Reshaping a Nanobody Interface with a DUF5615 Protein

An aspartate sat in a loop just ahead of a short strand in the target, a DUF5615 domain-containing protein from Cytophagales. That loop, the strand and a nearby helical surface formed the site for a nanobody binder. All structures and outcomes here were computed by structure prediction, not measured.

Target sequence: MIFLLDANIPPSLQEDILEHQVIHVQSLTEGTATKDKEINDFSFENECVLITKDTDFYDSFLLTGKPPKLILVKLGNVRLRELRSYFRKNWKLIEELIQTHPLLILTKDSIKVTA

Starting nanobody: QVQLVESGGGLVQAGGSLRLSCAASGLTFSSSTIAWFRRAPGKEREFVAAIVIIGGRTYYADSVKGRFTISRDHAKNTVSLQMNSLRPEDTAVYYCAAVEEILVGGPDHESLYDYWGQGTRVTVSA

Predicted starting complex, target first:
Amino acid sequence: MIFLLDANIPPSLQEDILEHQVIHVQSLTEGTATKDKEINDFSFENECVLITKDTDFYDSFLLTGKPPKLILVKLGNVRLRELRSYFRKNWKLIEELIQTHPLLILTKDSIKVTA
Amino acid sequence: QVQLVESGGGLVQAGGSLRLSCAASGLTFSSSTIAWFRRAPGKEREFVAAIVIIGGRTYYADSVKGRFTISRDHAKNTVSLQMNSLRPEDTAVYYCAAVEEILVGGPDHESLYDYWGQGTRVTVSA
Repeated sequence: MIFLLDANIPPSLQEDILEHQVIHVQSLTEGTATKDKEINDFSFENECVLITKDTDFYDSFLLTGKPPKLILVKLGNVRLRELRSYFRKNWKLIEELIQTHPLLILTKDSIKVTA
Repeated sequence: QVQLVESGGGLVQAGGSLRLSCAASGLTFSSSTIAWFRRAPGKEREFVAAIVIIGGRTYYADSVKGRFTISRDHAKNTVSLQMNSLRPEDTAVYYCAAVEEILVGGPDHESLYDYWGQGTRVTVSA
């Protein structure tokens, strides 16, 4: 799978996403200025899993099917170390869930999936 | 209308084994976390083990690691606790608990669980 990290996700998180291709929005032509529509189009064309903190992508996922798969990070205002620790601890579970559930919502206590 | 029914409790000598079972109904099993807690006489309820049904990720209290094994059976909507090398300090009422969430932040607090069984008594004699 290809994981696309939105601008609000630190690039170093890719080190915790094992055995998959990871692209950060900063590496796209417009960099971190890439607009939401362009992120959605890129994710759809390339069958990416978008990882973001931005709830606007939740709305576009539901209304348009773009991104085709979404991981919404709702951990609050956490430091990089805490975000990376969360992914290291839970990566195997996240990887398994996203294969069969196109939307994951990551919270401190639970991972919420689409029904 | 969610029901958790424990079974398999009883009297066993130290060093022995028991297998507890929790039959779950009325919940979405595949998106649930199911745990065992226990209450010894005069003590507060304490965490024993949990399993996240999807993926099968397990968690154990330090006091039972290596002796107890939690497992799931999707076809029967049951969770089992195999208890080996039992000790007198394992004597307790064992409770099955469930929540329709995929817990990731340490599933060891009883406040995380919405549904509870009636409990099954385990007595380990010296």

Residues are numbered sequentially along each chain, not by an antibody scheme. In the binder's CDR3 loop, V104 and I102 formed backbone hydrogen bonds with the target's aspartate, D109, and with its I111, respectively. The CDR2 loop lay against the helical surface. Each mutant was made from and compared with the baseline, the best design up to that point.

Mutant 1 combined I102Y and V104E. Binder I102 had rested against target L93, L97, I111 and V113, and binder V104 against target Y86, N90 and D109 through I111. The pair was predicted to diminish binding greatly. No reliable pose emerged, but a bulky ring and a charge probably fitted poorly where compact nonpolar side chains had been.

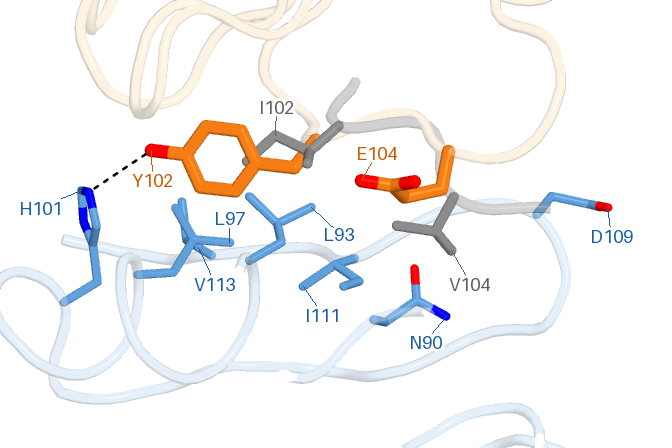
V104E and I102Y are shown near target N90, L93, L97 and I111, with old side chains in gray, new ones in orange and target residues in blue. Each close-up shows one of several predicted models, with close polar atoms joined by dashes; the text goes by what most predictions agree on, which may be fewer bonds.

Mutant 2 carried R57K and G105D. Binder R57 had hydrogen-bonded to target N90 and the backbone of target K89, while G105 had grazed target K108 and D109. This mutant was predicted to bind more weakly. Its placement was uncertain, although lysine may have lacked arginine's reach, or the added aspartate may have been repelled by target D109.

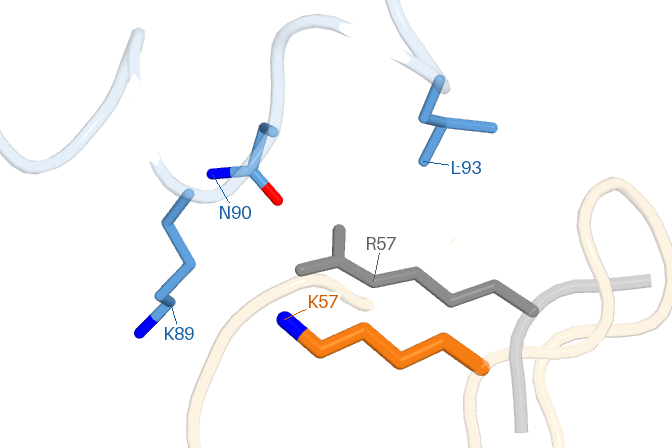
R57K is shown with target K89, N90 and L93.

Mutant 3 introduced I54F and G55E in CDR2. The isoleucine had touched target L97, and the glycine backbone had hydrogen-bonded to target E96. These edits were predicted to boost binding greatly, and both entered the baseline. F54 spread across target L93, E96 and L97, whereas E55 only brushed L93. Binder R57 lost its hydrogen bonds, but in CDR3, E101 reached target K112, G105 formed a backbone hydrogen bond with target D109, and L112 settled against that aspartate. The ring's broader coverage of the helix was a plausible cause, though neither edit was tested alone.

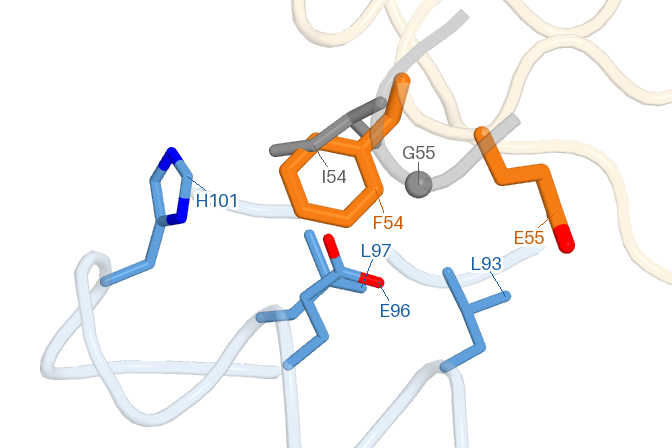
I54F and G55E are shown with target L93, E96, L97 and H101.

Mutant 4 paired E101Y with L112N. Binder E101 had made a hydrogen bond to target S110 and a salt bridge to target K112, and binder L112 had leaned on target D109. Much weaker binding was predicted. The tyrosine still touched S110 and K112 but made neither polar interaction, and the asparagine scarcely reached D109. Either loss could have been responsible.

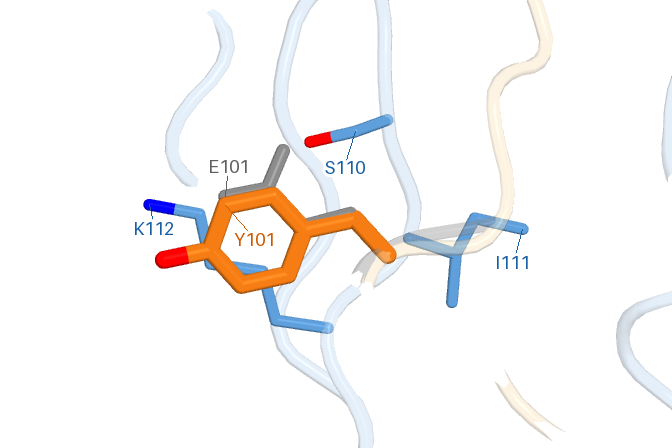
E101Y is shown beside target S110, I111 and K112.

In mutant 5 the edits were G105N and H109R. Binder G105 had shared a backbone hydrogen bond with target D109, while binder H109 had no lasting contact. The mutant was predicted to bind more tightly and became the baseline. N105 preserved the backbone bond, and R109 formed a salt bridge with target D109. Giving that acid a positive partner probably helped, although the asparagine may also have contributed.

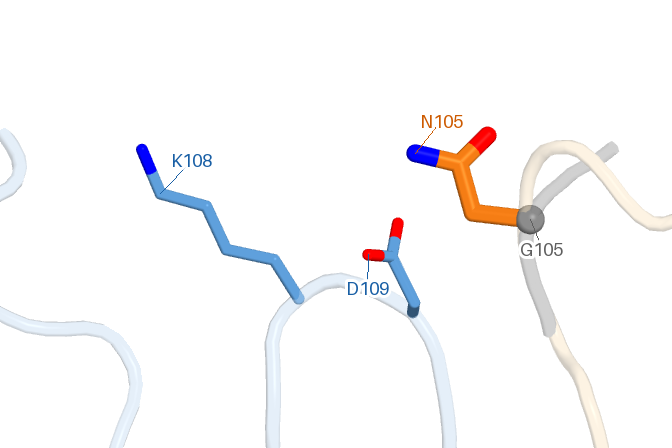
G105N is shown beside target K108 and D109.

Mutant 6 made the edits F54E and R109N, replacing the ring that covered target L93, E96 and L97 and the arginine paired with target D109. Together they were predicted to diminish binding sharply. E54 touched target L97 and hydrogen-bonded to target H101, N109 made no stable contact, and binder E101 no longer lay against target K112. The new hydrogen bond apparently could not repay the lost packing and the arginine's salt bridge.

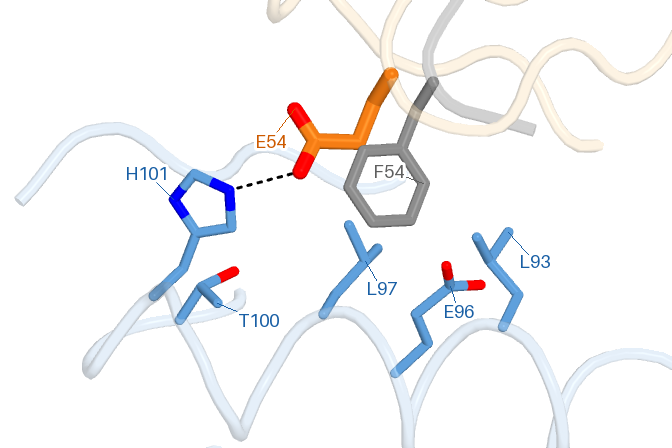
F54E is shown with target L93, E96, L97, T100 and H101.

Mutant 7 carried N105D and L112R. Both old residues had met target D109, the asparagine through its backbone and the leucine by packing. The prediction was for far weaker binding. Both contacts survived, but D105 placed a negative charge near target D109, and binder E101 lost its packing and salt bridge with target K112. Repulsion between the aspartates was a likely contributor.

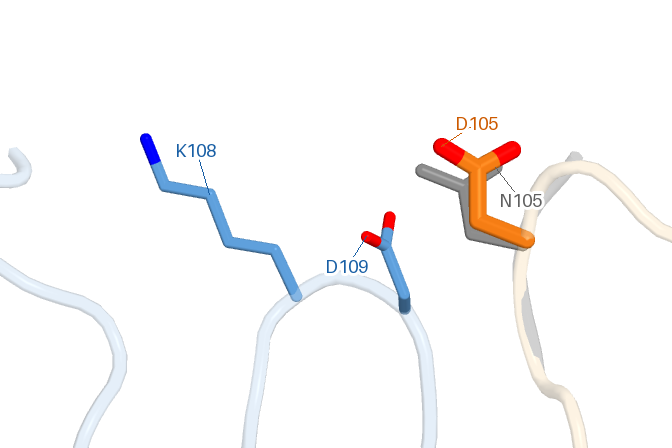
N105D is shown next to target K108 and D109.

Mutant 8 joined E101I to L103N. Binder E101 had engaged target S110 and K112, while L103 had only skimmed target D109 and S110. It was predicted to bind much more weakly, and no dependable complex was obtained. Isoleucine cannot supply the glutamate's polar interactions, which offered one possible explanation.

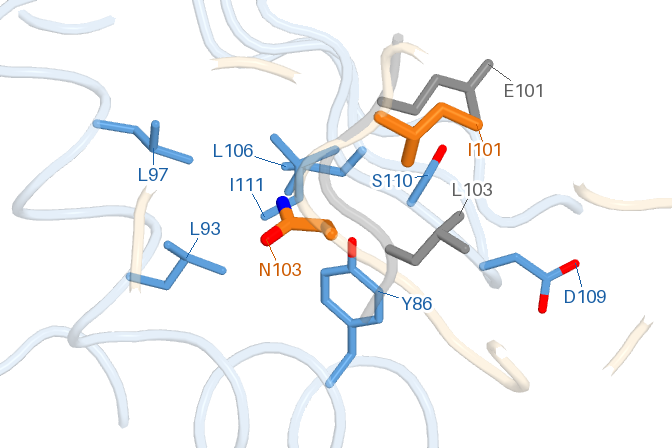
E101I and L103N are overlaid on the earlier design's pose, near target residues including D109, S110 and I111.

Mutant 9 contained F54H and L103V. The phenylalanine had covered target L93, E96 and L97, and the leucine had lightly touched target D109 and S110. Predicted binding was essentially unchanged, and the baseline was retained. V103 remained peripheral, H54 touched only target L97, and binder I102 lost contact with target L93. The reduced contacts did not explain this tolerance. Histidine's flat ring may have stood in for phenylalanine, or the valine may have offset a loss.

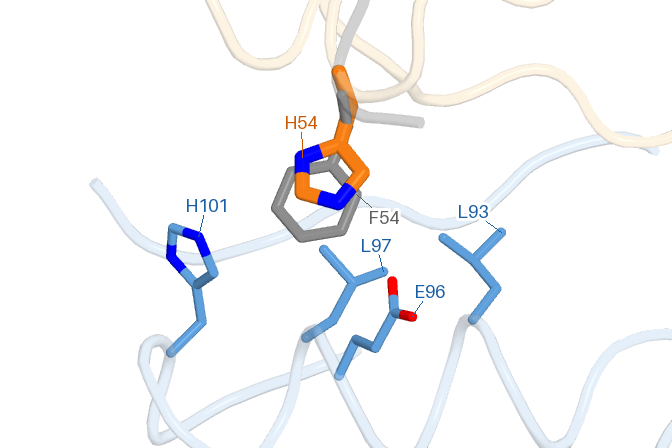
F54H is shown with target L93, E96, L97 and H101.

Mutant 10 combined F54G, at the contact with target L93, E96 and L97, and E101Q, at the contact with target S110 and K112. The edits were predicted to diminish binding severely. G54 had no persistent contact, and Q101 kept the hydrogen bond to S110 but lost K112. Binder R57 now reached target N90 and L93, while binder I102 left L93 and binder N105 lost its backbone bond to target D109. Removing both a ring and a charge probably loosened the fit of both loops.

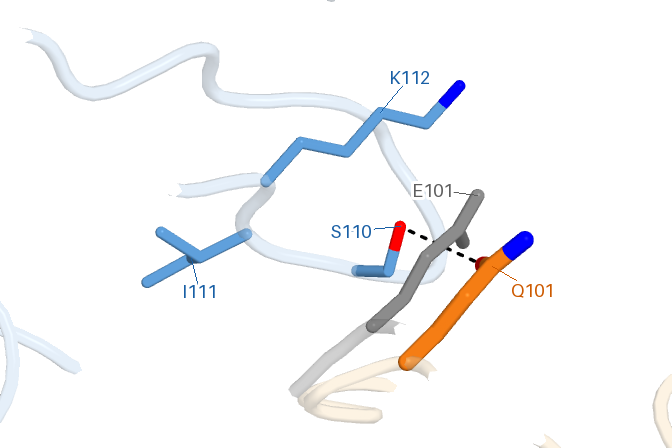
E101Q is shown beside target S110, I111 and K112.

Mutant 11 introduced F54I and R109K where the binder had covered target L93, E96 and L97 and formed a salt bridge to target D109. It was predicted to bind far more weakly. I54 reached only L97, K109 found no steady partner, and binder E101 lost its hold on target K112. In this background, positive charge alone seemed insufficient to replace arginine's longer, forked side chain.

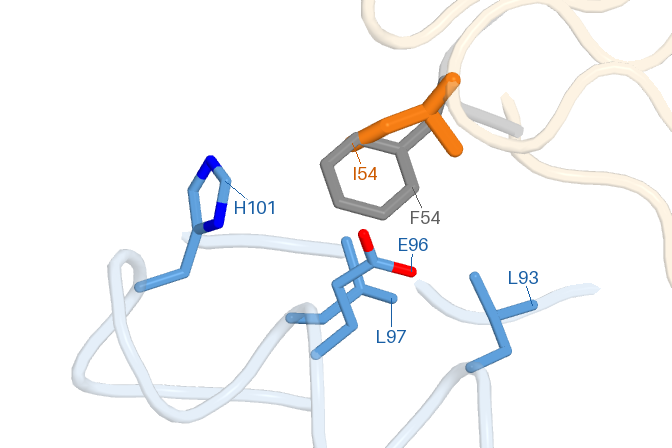
F54I is shown near target L93, E96, L97 and H101.

Mutant 12 altered the same helix contact and salt bridge with F54M and R109G. A large loss of binding was predicted. M54 touched only target L97, and G109 made no lasting contact. Binder I102 lost target L93, and binder N105 exchanged its backbone bond with target D109 for a hydrogen bond to the backbone of target K108. The missing salt bridge, the missing ring or a more flexible CDR3 could each have mattered.

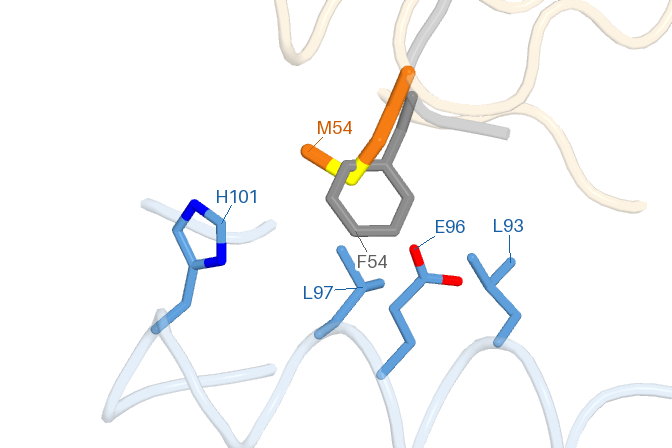
F54M is shown with target L93, E96, L97 and H101.

Mutant 13 paired F54I with I102V. Both old residues had lain against target L93 and L97, and F54 also against target E96. The combination was predicted to diminish binding greatly. I54 retained only L97, and V102 retained L93 and its backbone bond to target I111. The smaller side chains probably left the target's leucine patch less well covered.

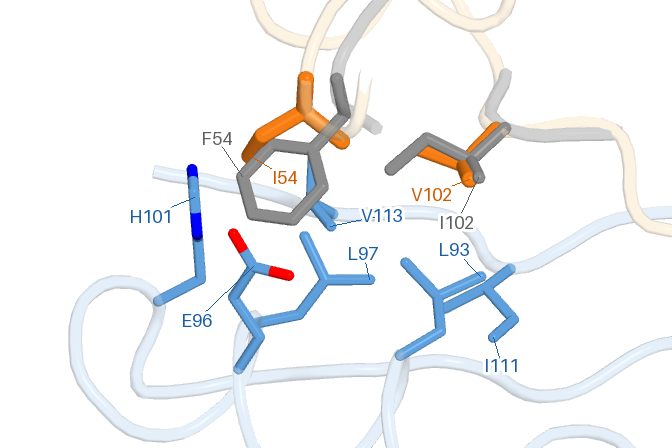
I102V and F54I are shown with target L93, E96, L97 and I111.

Mutant 14 carried E55N and G106N. In the baseline, binder E55 rested on target L93 and G106 had no regular contact. The edits were predicted to boost binding, and both were carried forward. N55 only grazed L93, but N106 lay against target D109 and hydrogen-bonded to it. Binder N105 also gained packing against D109 and hydrogen bonds to target K89 and the backbone of target K108. This richer polar network was a likely reason, though removing a negative charge near target E96 may also have helped.

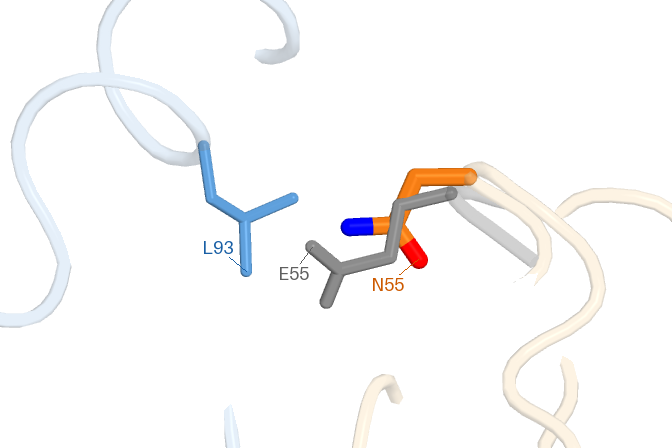
E55N is shown beside target L93.

Mutant 15 made the edits L103D and N105S. Binder L103 had brushed target D109 and S110, while N105 had hydrogen-bonded with target K89, K108 and D109. This design was predicted to bind much more weakly. It could not be placed reliably, but serine may have been too short to sustain the network, and the new acid may have been repelled by target D109.

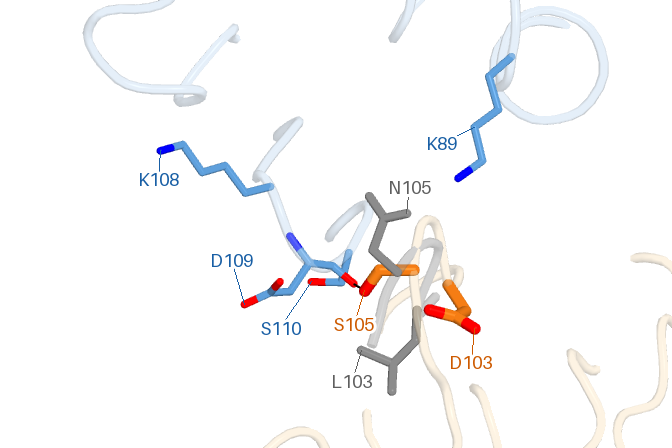
N105S and L103D are shown with target K89, K108, D109 and S110.

In mutant 16 the edits were E101H and I102Y. The glutamate had touched target S110 and K112 and hydrogen-bonded to the serine, and the isoleucine had met target L93, L97 and the I111 backbone. Predicted binding fell steeply. The new histidine kept the packing but lost the hydrogen bond, while Y102 kept the old contacts and added packing against target I111. Binder N105 no longer lay against target D109. The added bulk apparently did not make up for these losses and may have shifted the loop.

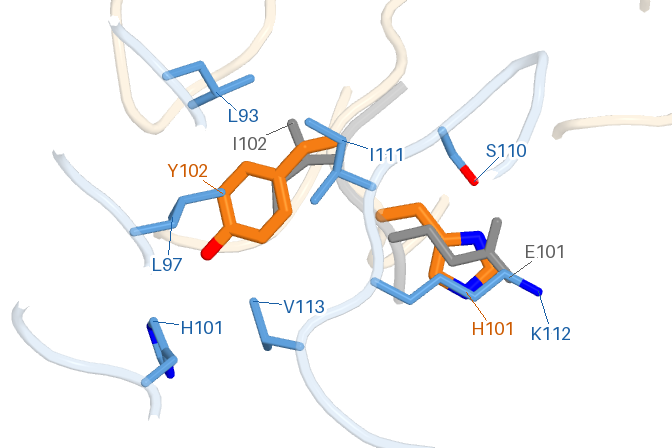
I102Y and E101H are shown with target L93, L97, S110, I111 and K112.

Mutant 17 combined I102T and V104D. Binder I102 had contacted target L93, L97 and I111, and V104 had nestled among target Y86, N90 and D109 through I111. These edits were predicted to diminish binding drastically, and the pose was left unresolved. The cost of burying polar groups, especially a charged one, was the probable reason.

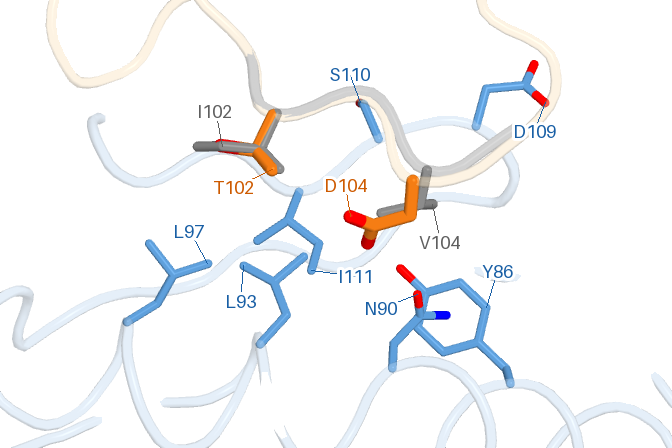
V104D and I102T are overlaid on the earlier design's pose, near target Y86, N90, L93, L97 and I111.

Mutant 18 introduced I53L and F54L. Binder I53 had no consistent contact, whereas F54 had spanned target L93, E96 and L97. The mutant was predicted to bind far more weakly. L53 stayed clear of the target, and L54 reached only L97. Loss of the ring was the simplest explanation, although an effect of L53 on loop shape could not be excluded.

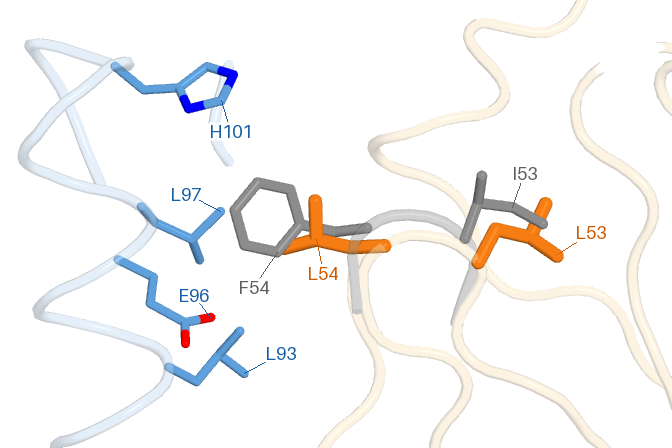
F54L and I53L are shown with target L93, E96, L97 and H101.

The best design overall was mutant 14, which differed from the start by I54F, G55N, G105N, G106N and H109R. It was predicted to bind far more tightly than the starting nanobody, and its interface was modelled with confidence.

Final nanobody: QVQLVESGGGLVQAGGSLRLSCAASGLTFSSSTIAWFRRAPGKEREFVAAIVIFNGRTYYADSVKGRFTISRDHAKNTVSLQMNSLRPEDTAVYYCAAVEEILVNNPDRESLYDYWGQGTRVTVSA

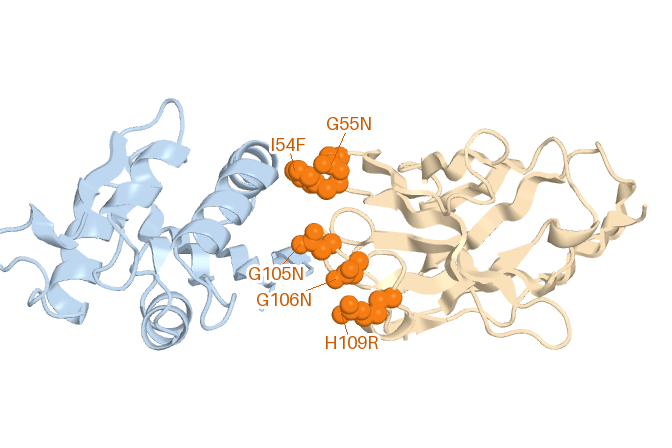
The whole final complex is shown with the target in pale blue, the binder in pale orange and side chains that differ from the start as orange spheres.

The predictions favored a binder with a nonpolar core and a polar rim. At the core, binder I102 and V104 formed backbone hydrogen bonds with target I111 and D109 and set compact, branched side chains against the helical surface. Binder position 54 favored a flat ring, with phenylalanine covering target L93, E96 and L97 and histidine tolerated alongside L103V. At the rim, binder E101 suited target S110 and K112, although its salt bridge was not present in every favored model. Target D109 was best surrounded by neutral hydrogen-bonding amides at binder positions 105 and 106, an arginine at 109 and a leucine at 112.

Because the edits came in pairs, these preferences remained inferences. Within that limit, the predictions argued against acids at binder positions 103 to 105, near target D109, and against larger, smaller or more polar residues at 102. They also disfavored side chains without a ring at 54 and every tested replacement of binder E101 or R109.